# An antibody Fv against a DUF4286 family protein

The starting design is an antibody Fv set against a largely helical surface of a DUF4286 family protein from Bacteroidota.

Target: MIIYNVTVKLDAMIATEWLEYMQEIHIPDVMNTGCFSSYRISRLIEDTTEDDSPTYIIQYHCPSMEVFEKYEQNFATELREDVIKRYKDRFVSFRTLMEEISNSEN

Starting design: VH: EVQLVESGGGVVQPGRSLRLSCAASEFTVSDYRMHWVRQAPGKGLEWVALIRIVEDKKYYADSVKGRFTISRDNSKNTLYLQMNSLRAEDTAVYYCARDSRRRYGELDEMEVWGQGTTVTVSS VL: EIVMTQSPAFMSATPGDKVNISCKASQDVLILLNWYQQKPGEAAIFIIQEADTLLPGISPRFSGSGYGTDFTLTINNIESEDAAYYFCLQALQYPYTFGGGTKVEIK

In silico complex, binder last:
């Protein structure tokens, strides 16, 4: 199992609307590509009170690197450009690929 | 067709309470963000309140915060606005609205407004 | 809260004219700016979503443009049925706020 991990730090001003857009529009569009089996979105718990500039982490589960490469080749650019067009420089994002070692699989 | 019908308006004295209802047809109110918007006589539109899908989170205009409560009853498919401590400046036509929803590559779901119900606050 | 300023407050137009209505936000609202049409005694009708998206059933004579703080609603080849109040609404930050409105009359 490959985990496509997207970490996003937001300007406080857009954070509420960004989360709504992610949950209602963007994440569903990513899942509708058929490249990912599930997702999880989490807010980073931080001990800072400055600016309320939250960090969110979106993890998409992908069955293999081959399937992830198809996502990158066919869908990723357009979906990322939609987000950049909407929010421009009001966020910073960082992407990592991870291999799942184990889980408490049901 | 998708419809919203407001009711519960009337004439009340300052300091009194009133509850507006908004009955929905052909969609489930809990699946959408729902708004209240008002318009005082001869004035522009003012956004009043919103209830979100996620955790029924609620937001209010500063002019009504602490006095008004938005809610919904899923068993009746109805949105409510509880208005307490009414003031003359709350006199308006009150509209409920179902928010729009967009999907990449799909038809947009349109924002839908009701016909409005009139609230008059006077002594 | 974000203040939305519309101009002009009032205009008169002749059928066939091109009309521009301005909406300016006190802060950046990205593309999250909606336009509404309201005829007297009626509920408003949603016409432009998120700056520039024309809604189904709305005349293609209507268009929207802008980003950030400056937005424009354009009515090409205006017709008598377009006489109404026009309002912008920002939907980035709570509380959501309407502009003061623009009354358009047709001669």
């Amino acid at each position: 199992m490959i985990i496509y991990n997207v970490t996003v730090k937001l300007d406080a001003m857009i954070a509420t609307e960004w989360l709504e857009y992610m949950q209602e529009i963007h994440i569903p569009d990513v899942m509708n590509t058929g490249c990912f089996s599930s997702y999880r979105i989490s807010r980073l718990i931080e001990d800072t009170t400055e600016d309320d500039s939250p960090t969110y982490i979106i993890q998409y589960h992908c069955p293999s690197m081959e399937v992830f490469e198809k996502y990158e080749q066919n869908f990723a650019t357009e979906l990322r450009e939609d987000v950049i067009k909407r929010y421009k420089d009001r966020f910073v994002s960082f992407r990592t690929l991870m291999e799942e070692i184990s889980n408490s699989e049901n | 067709e998708v419809q919203l019908v407001e009711s519960g308006g009337g004439v009340v004295q300052p300091g009194r309470s009133l509850r507006l209802s908004c009955a929905a047809s052909e969609f489930t109110v809990s699946d959408y963000r729902m708004h209240w918007v008002r318009q005082a006589p001869g004035k522009g539109l003012e956004w009043v309140a919103l209830i979100r899908i996620v955790e029924d989170k609620k937001y209010y205009a500063d002019s009504v915060k602490g006095r008004f409560t938005i809610s919904r009853d899923n068993s009746k498919n109805t949105l409510y606005l509880q208005m307490n401590s009414l003031r003359a400046e709350d006199t308006a036509v009150y509209y409920c609205a179902r928010d729009s929803r967009r999907r990449y590559g799909e038809l947009d779901e349109m924002e839908v407004w009701g016909q409005g119900t009139t609230v008059t606050v006077s002594s | 809260e974000i203040v939305m300023t519309q101009s002009p407050a009032f205009m008169s137009a002749t059928p066939g004219d091109k009309v521009n209505i301005s909406c300016k936000a006190s802060q950046d609202v990205l593309i999250l700016l909606n336009w509404y049409q309201q005829k007297p005694g009626e509920a408003a009708i949603f016409i432009i979503q998120e700056a520039d998206t024309l809604l189904p059933g709305i005349s293609p004579r209507f268009s929207g443009s802008g980003y950030g703080t400056d937005f424009t609603l354009t009515i090409n080849n205006i017709e008598s049925e377009d006489a109404a109040y026009y309002f912008c609404l920002q939907a980035l930050q709570y509380p959501y706020t309407f502009g003061g409105g623009t009354k358009v009359e047709i001669k």

Numbering runs sequentially along each chain. Structures and binding outcomes here are model predictions, not laboratory measurements.

Heavy-chain Arg52 and Tyr104 rest on target Glu20 and Asp29, respectively. Light-chain Leu30, Ile31, Leu32, Tyr67 and Leu92 cover target Ile14, Glu17 and Arg86 through Lys88, while light-chain Asp28 and Glu50 form salt bridges to Arg90 and Arg86. Each candidate is compared with the parent sequence, the best design so far.

## Heavy-chain contacts with acidic residues

With heavy-chain p.Arg102Lys and light-chain p.Tyr94Met, the modelled interface deteriorates. Arg102 grazes target Ile25, whereas lysine pairs with Asp82; methionine gives up Tyr94's faint contact with target Glu20. These contacts do not readily explain the decline.

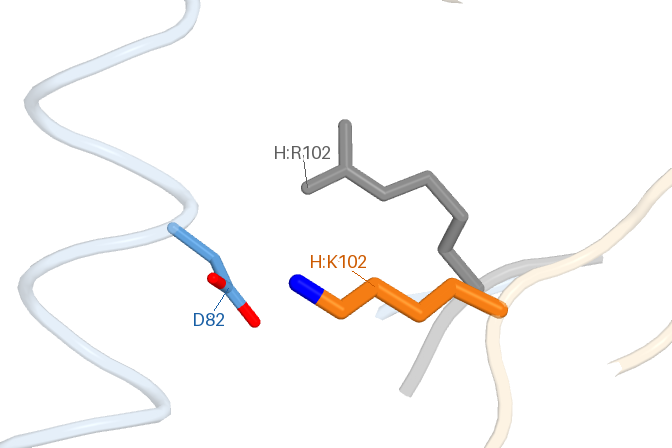
Heavy-chain p.Arg102Lys near target Asp82, old binder overlaid on the new pose, with the old side chain gray, the new orange and target residues blue. These views use one predicted model apiece and draw its polar contacts as dashes; some don't hold up in repeat predictions, and the text doesn't count them.

The candidate carrying heavy-chain p.Arg33Tyr and light-chain p.Leu32Ile is inferior by the score. Arg33 only brushes target Glu20 and Glu24, while tyrosine packs against Glu24 and hydrogen-bonds to it. Isoleucine keeps leucine's contacts with target Glu17 and Arg86. Lost positive charge or altered branching may be responsible.

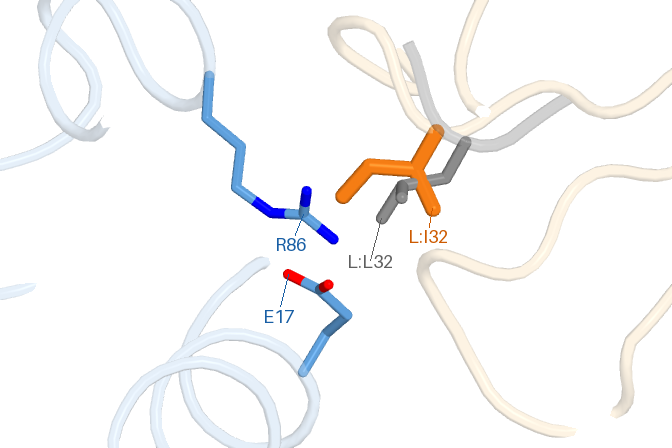
Light-chain p.Leu32Ile with target Glu17 and Arg86.

## The light chain along Glu17, Arg86 and Arg90

Light-chain p.Leu32Arg with p.Tyr94Phe is predicted to be severely damaging. No reliable pose emerges. Arginine could complement target Glu17 but repel Arg86, both of which leucine touches, and phenylalanine removes a hydroxyl from a ring near target Glu20.

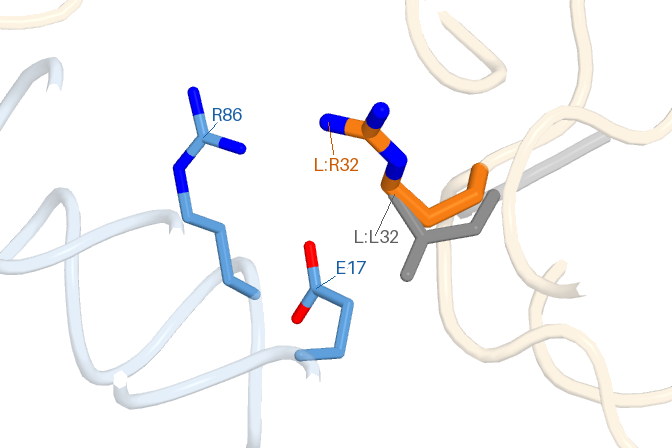
Light-chain p.Leu32Arg with target Glu17 and Arg86.

Light-chain p.Asp28Lys and p.Leu30Trp make the modelled interface deteriorate sharply. The pose is uncertain, but lysine reverses the charge facing target Arg90, and tryptophan may crowd the space leucine occupies against Ile14 and Tyr87.

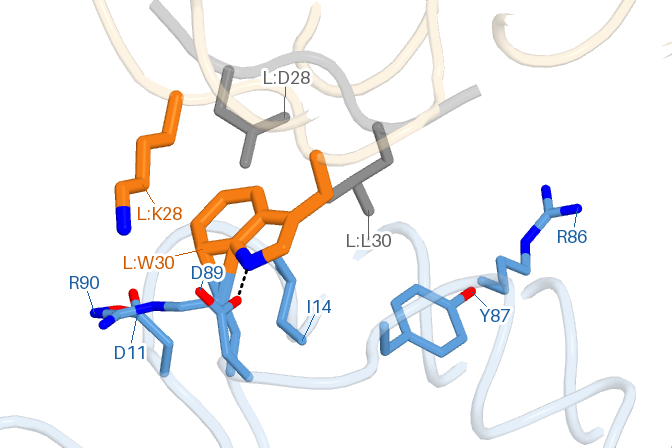
Light-chain p.Asp28Lys and p.Leu30Trp near target Ile14, Tyr87 and Arg90.

Combining light-chain p.Asp28Leu and p.Leu32Lys gives an inferior score. Leu28 packs on target Met13 and Arg90 in place of the salt bridge. Lys32 pairs with target Glu17 but, like heavy-chain Arg102 in this pose, lies close to the positive Arg86. Repulsion plausibly offsets the attraction.

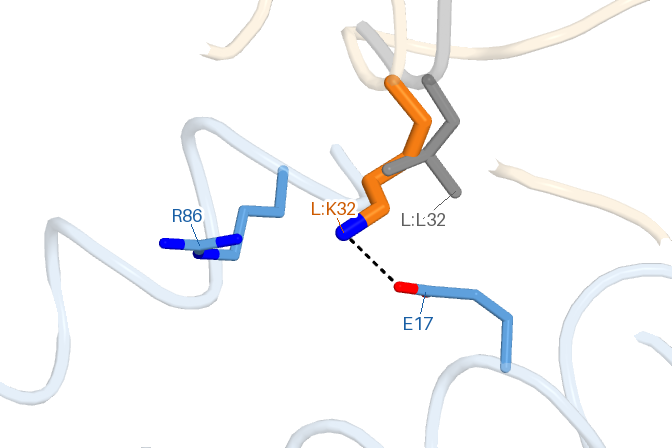
Light-chain p.Leu32Lys with target Glu17 and Arg86.

For light-chain p.Leu32Trp with p.Ala91Val, the predicted damage is large. The model cannot place this candidate convincingly. Both edits add bulk near target Glu17, which Leu32 packs against and Ala91 skims, so crowding is possible.

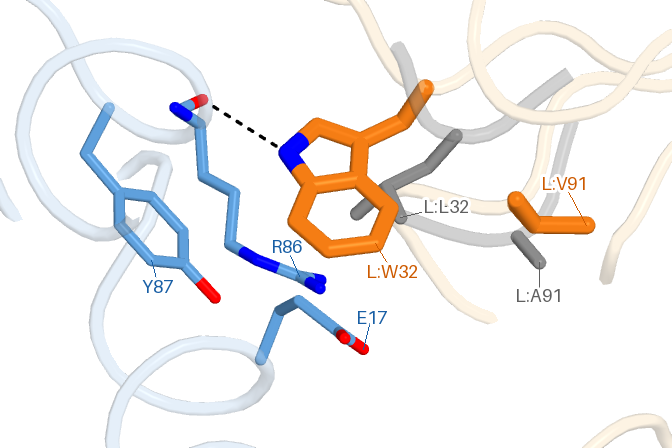
Light-chain p.Leu32Trp and p.Ala91Val with target Glu17, Arg86 and Tyr87.

## The CDR3 loops and their neighbours

Heavy-chain p.Tyr104Ser with light-chain p.Asp28Ser is predicted to be tolerated, with essentially no change. Tyrosine's packing on target Asp29 gives way to a glancing contact with Asp82, and Ser28 only grazes target Met13 and Arg90. Neither original interaction appears indispensable, though the parent sequence stays.

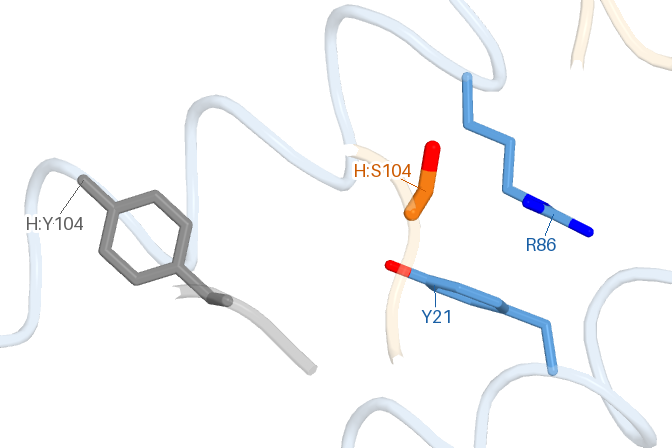
Heavy-chain p.Tyr104Ser with target Tyr21 and Arg86, old binder overlaid on the new pose.

With heavy-chain p.Glu106Arg and light-chain p.Leu92Phe, the modelled interface improves. Position 106 makes no persistent contact before or after, phenylalanine packs on target Glu17 as leucine does, and heavy-chain Tyr104 leaves Asp29. A broader packing surface or longer-range electrostatics might help, but the contacts do not settle it. This candidate becomes the parent sequence.

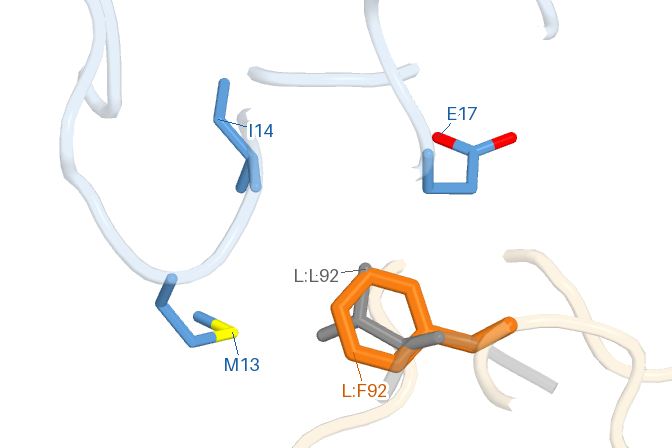
Light-chain p.Leu92Phe with target Met13, Ile14 and Glu17.

Heavy-chain p.Arg103Asp with light-chain p.Phe92Pro is far inferior by the score. No dependable pose results. Aspartate brings negative charge to where arginine skirts target Asp29 and Asn32, while proline removes the aromatic ring from Glu17 and may distort the loop.

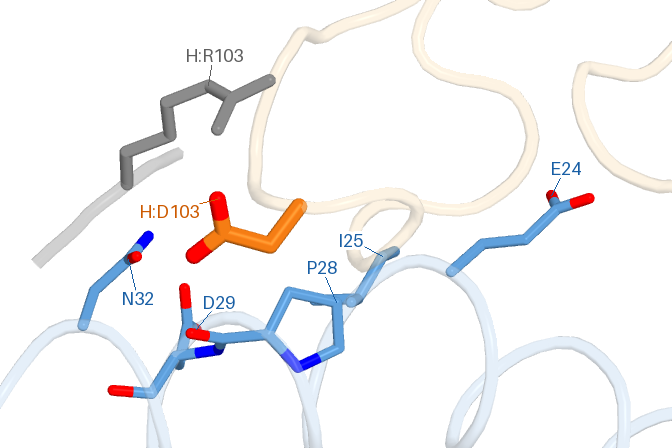
Heavy-chain p.Arg103Asp near target Asp29 and Asn32, overlaid on the earlier design's pose.

Heavy-chain p.Arg52Thr together with p.Tyr104Leu is predicted to be advantageous. In the parent sequence, Arg52 now forms salt bridges with target Glu20 and Glu24. Threonine simply packs on Glu24, while heavy-chain Arg33 gains a bridge to Glu20 and Ile53 loses its packing on Glu24. Leu104 retains tyrosine's latest partner, target Phe75, and adds Leu79, a suitably hydrophobic pairing. The edits' shares cannot be separated, and both pass into the parent sequence.

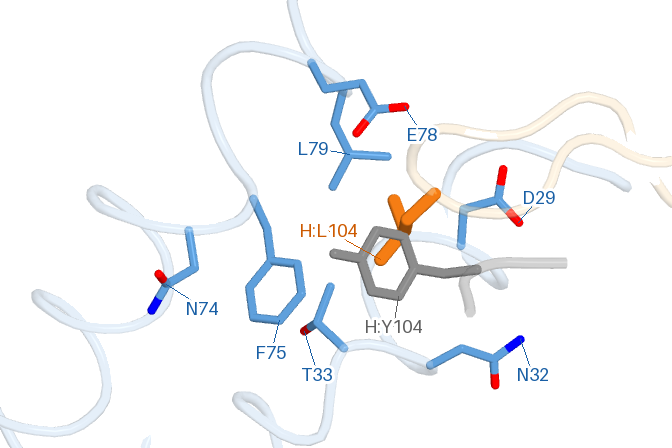
Heavy-chain p.Tyr104Leu near target Phe75, Glu78 and Leu79.

Under light-chain p.Leu32Gln and p.Tyr96Phe, the modelled interface deteriorates. Glutamine replaces packing on target Glu17 and Arg86 with hydrogen bonds, position 96 loses its faint contact with Glu20, and heavy-chain Arg33 loses its bridge to Glu24. The new bonds may not repay the cost of burying a polar group.

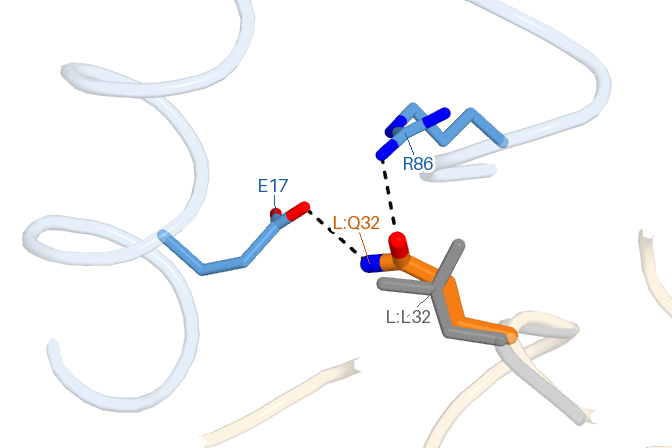
Light-chain p.Leu32Gln with target Glu17 and Arg86.

## Around Glu24 and Met13

The candidate with heavy-chain p.Thr52Tyr and light-chain p.Asp28Glu scores as markedly inferior. Glutamate preserves the contacts with target Met13 and Arg90. Tyrosine adds a hydrogen bond to target Glu24, but heavy-chain Ile53 and Val54 lose their backbone bonds to it, and Val54 its packing. The ring may push the loop away.

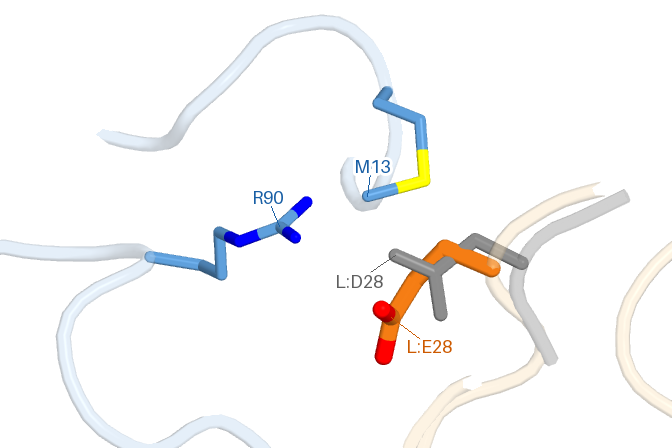
Light-chain p.Asp28Glu with target Met13 and Arg90.

Heavy-chain p.Arg33Asp with p.Thr52Ala is predicted to be highly damaging. Aspartate replaces the bridges to target Glu20 and Glu24 with a like charge beside Glu24, and alanine loses threonine's packing there. The pose shifts: light-chain Tyr67 gains a hydrogen bond to the Arg86 backbone, but the heavy chain loses its backbone bonds to Glu24 and Arg102's bridge to Asp82. Repulsion probably contributes.

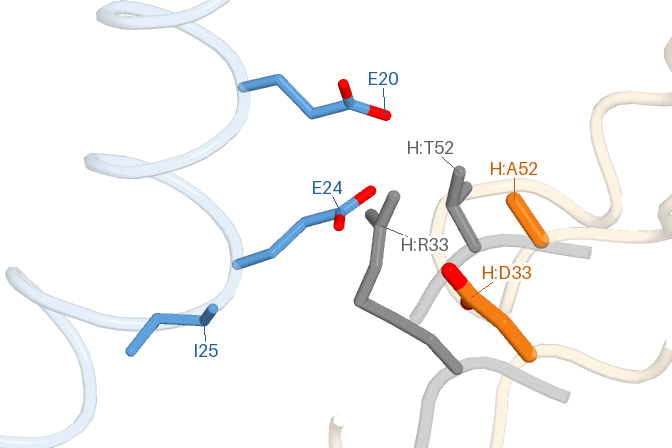
Heavy-chain p.Arg33Asp and p.Thr52Ala with target Glu20, Glu24 and Ile25.

The modelled interface deteriorates greatly with heavy-chain p.Val54Ala and light-chain p.Asp28Trp. Alanine keeps the backbone bond to target Glu24 but loses valine's packing. Tryptophan lies against target Met13 and Arg90 without a salt bridge. Since serine is tolerated there earlier, bulk or the lost valine packing seems a likelier cause than charge alone.

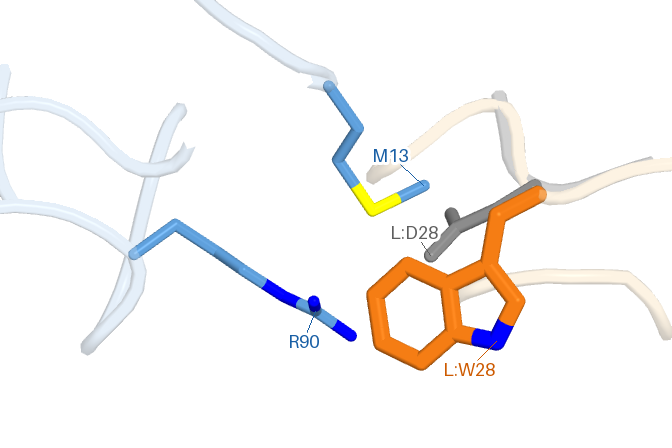
Light-chain p.Asp28Trp with target Met13 and Arg90.

Heavy-chain p.Thr52Gly with light-chain p.Phe92Tyr yields a much inferior score. Glycine scarcely reaches target Glu24, and tyrosine keeps Glu17 but loses the contact phenylalanine now makes with Met13. Heavy-chain Ile53, Val54 and Tyr59 gain contacts with target Glu24, Gln23 and Glu20, respectively. However, heavy-chain Arg33 loses its Glu20 bridge and light-chain Leu32 its Glu17 packing, which may matter more.

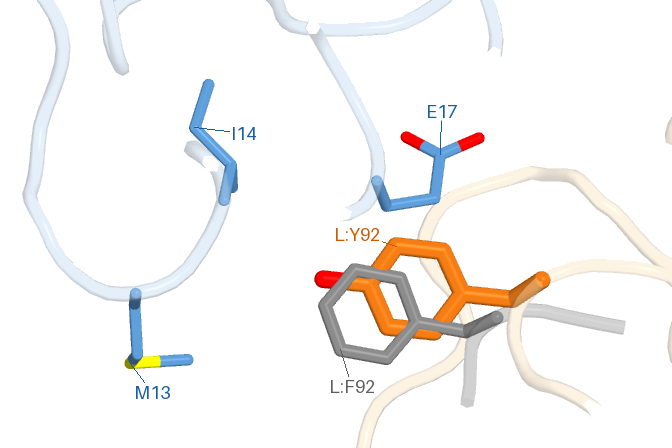
Light-chain p.Phe92Tyr with target Met13, Ile14 and Glu17.

Heavy-chain p.Ile53Val with p.Leu104Pro is predicted to be tolerated, scoring about level. Valine keeps the backbone bond to target Glu24, while proline abandons Phe75 and Leu79. Heavy-chain Arg103 takes over the Asp82 bridge from Arg102 and adds another to Glu78, perhaps compensating. The parent sequence is retained.

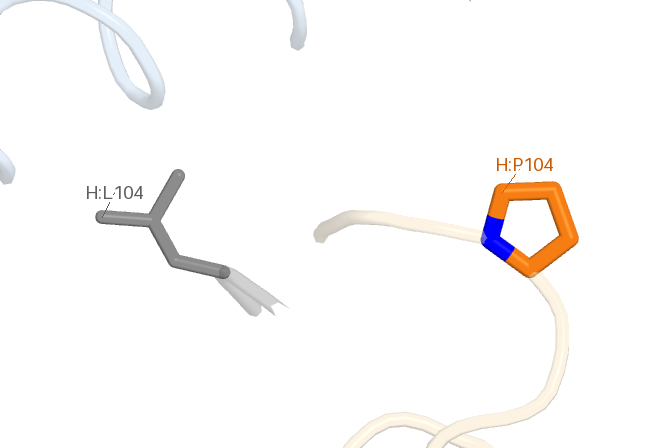
Heavy-chain p.Leu104Pro, old binder overlaid on the new pose, with no target residue close enough to draw.

## What the target asks of a binder

The best design carries heavy-chain p.Arg52Thr, p.Tyr104Leu and p.Glu106Arg with light-chain p.Leu92Phe. It is far superior to the start by the score, and its interface is confidently predicted.

Final design: VH: EVQLVESGGGVVQPGRSLRLSCAASEFTVSDYRMHWVRQAPGKGLEWVALITIVEDKKYYADSVKGRFTISRDNSKNTLYLQMNSLRAEDTAVYYCARDSRRRLGRLDEMEVWGQGTTVTVSS VL: EIVMTQSPAFMSATPGDKVNISCKASQDVLILLNWYQQKPGEAAIFIIQEADTLLPGISPRFSGSGYGTDFTLTINNIESEDAAYYFCLQAFQYPYTFGGGTKVEIK

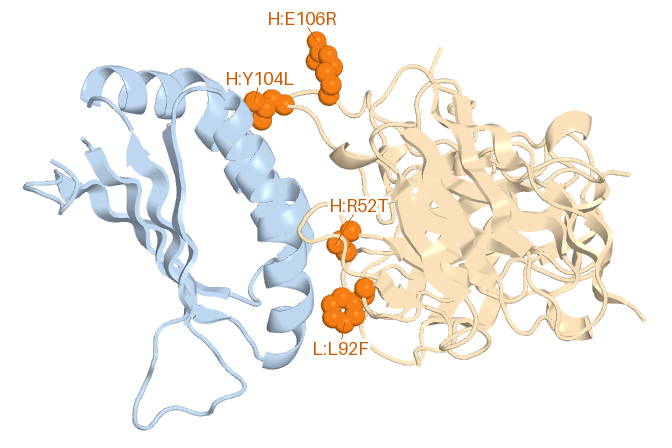
The final complex, target pale blue and binder pale orange, with side chains that differ from the start as orange spheres.

Because edits come in pairs, individual preferences remain inferences. In the heavy chain, the predictions favor Arg33 against target Glu20 and Glu24, with compact Thr52 and Val54 packing on Glu24 and the backbone of residues 53 and 54 bonding to it. An arginine in CDR3 meets target Asp82. Leu104 suits Phe75 and Leu79, though that position is permissive.

In the light chain, they favor hydrophobic Leu30, Leu32 and Phe92 over target Met13, Ile14, Glu17, Arg86 and Tyr87, with Tyr94 hydrogen-bonding to Glu20. Acidic Glu50, Asp52 and Asp28 complement target Arg86, Lys85 and Arg90, respectively, although the last pairing appears dispensable.

The predictions discourage like charges near these partners, tryptophan in light-chain CDR1, and tyrosine, alanine or glycine at heavy-chain 52. They also argue against replacing light-chain Leu32, since every candidate that does so scores lower, even when it gains polar bonds.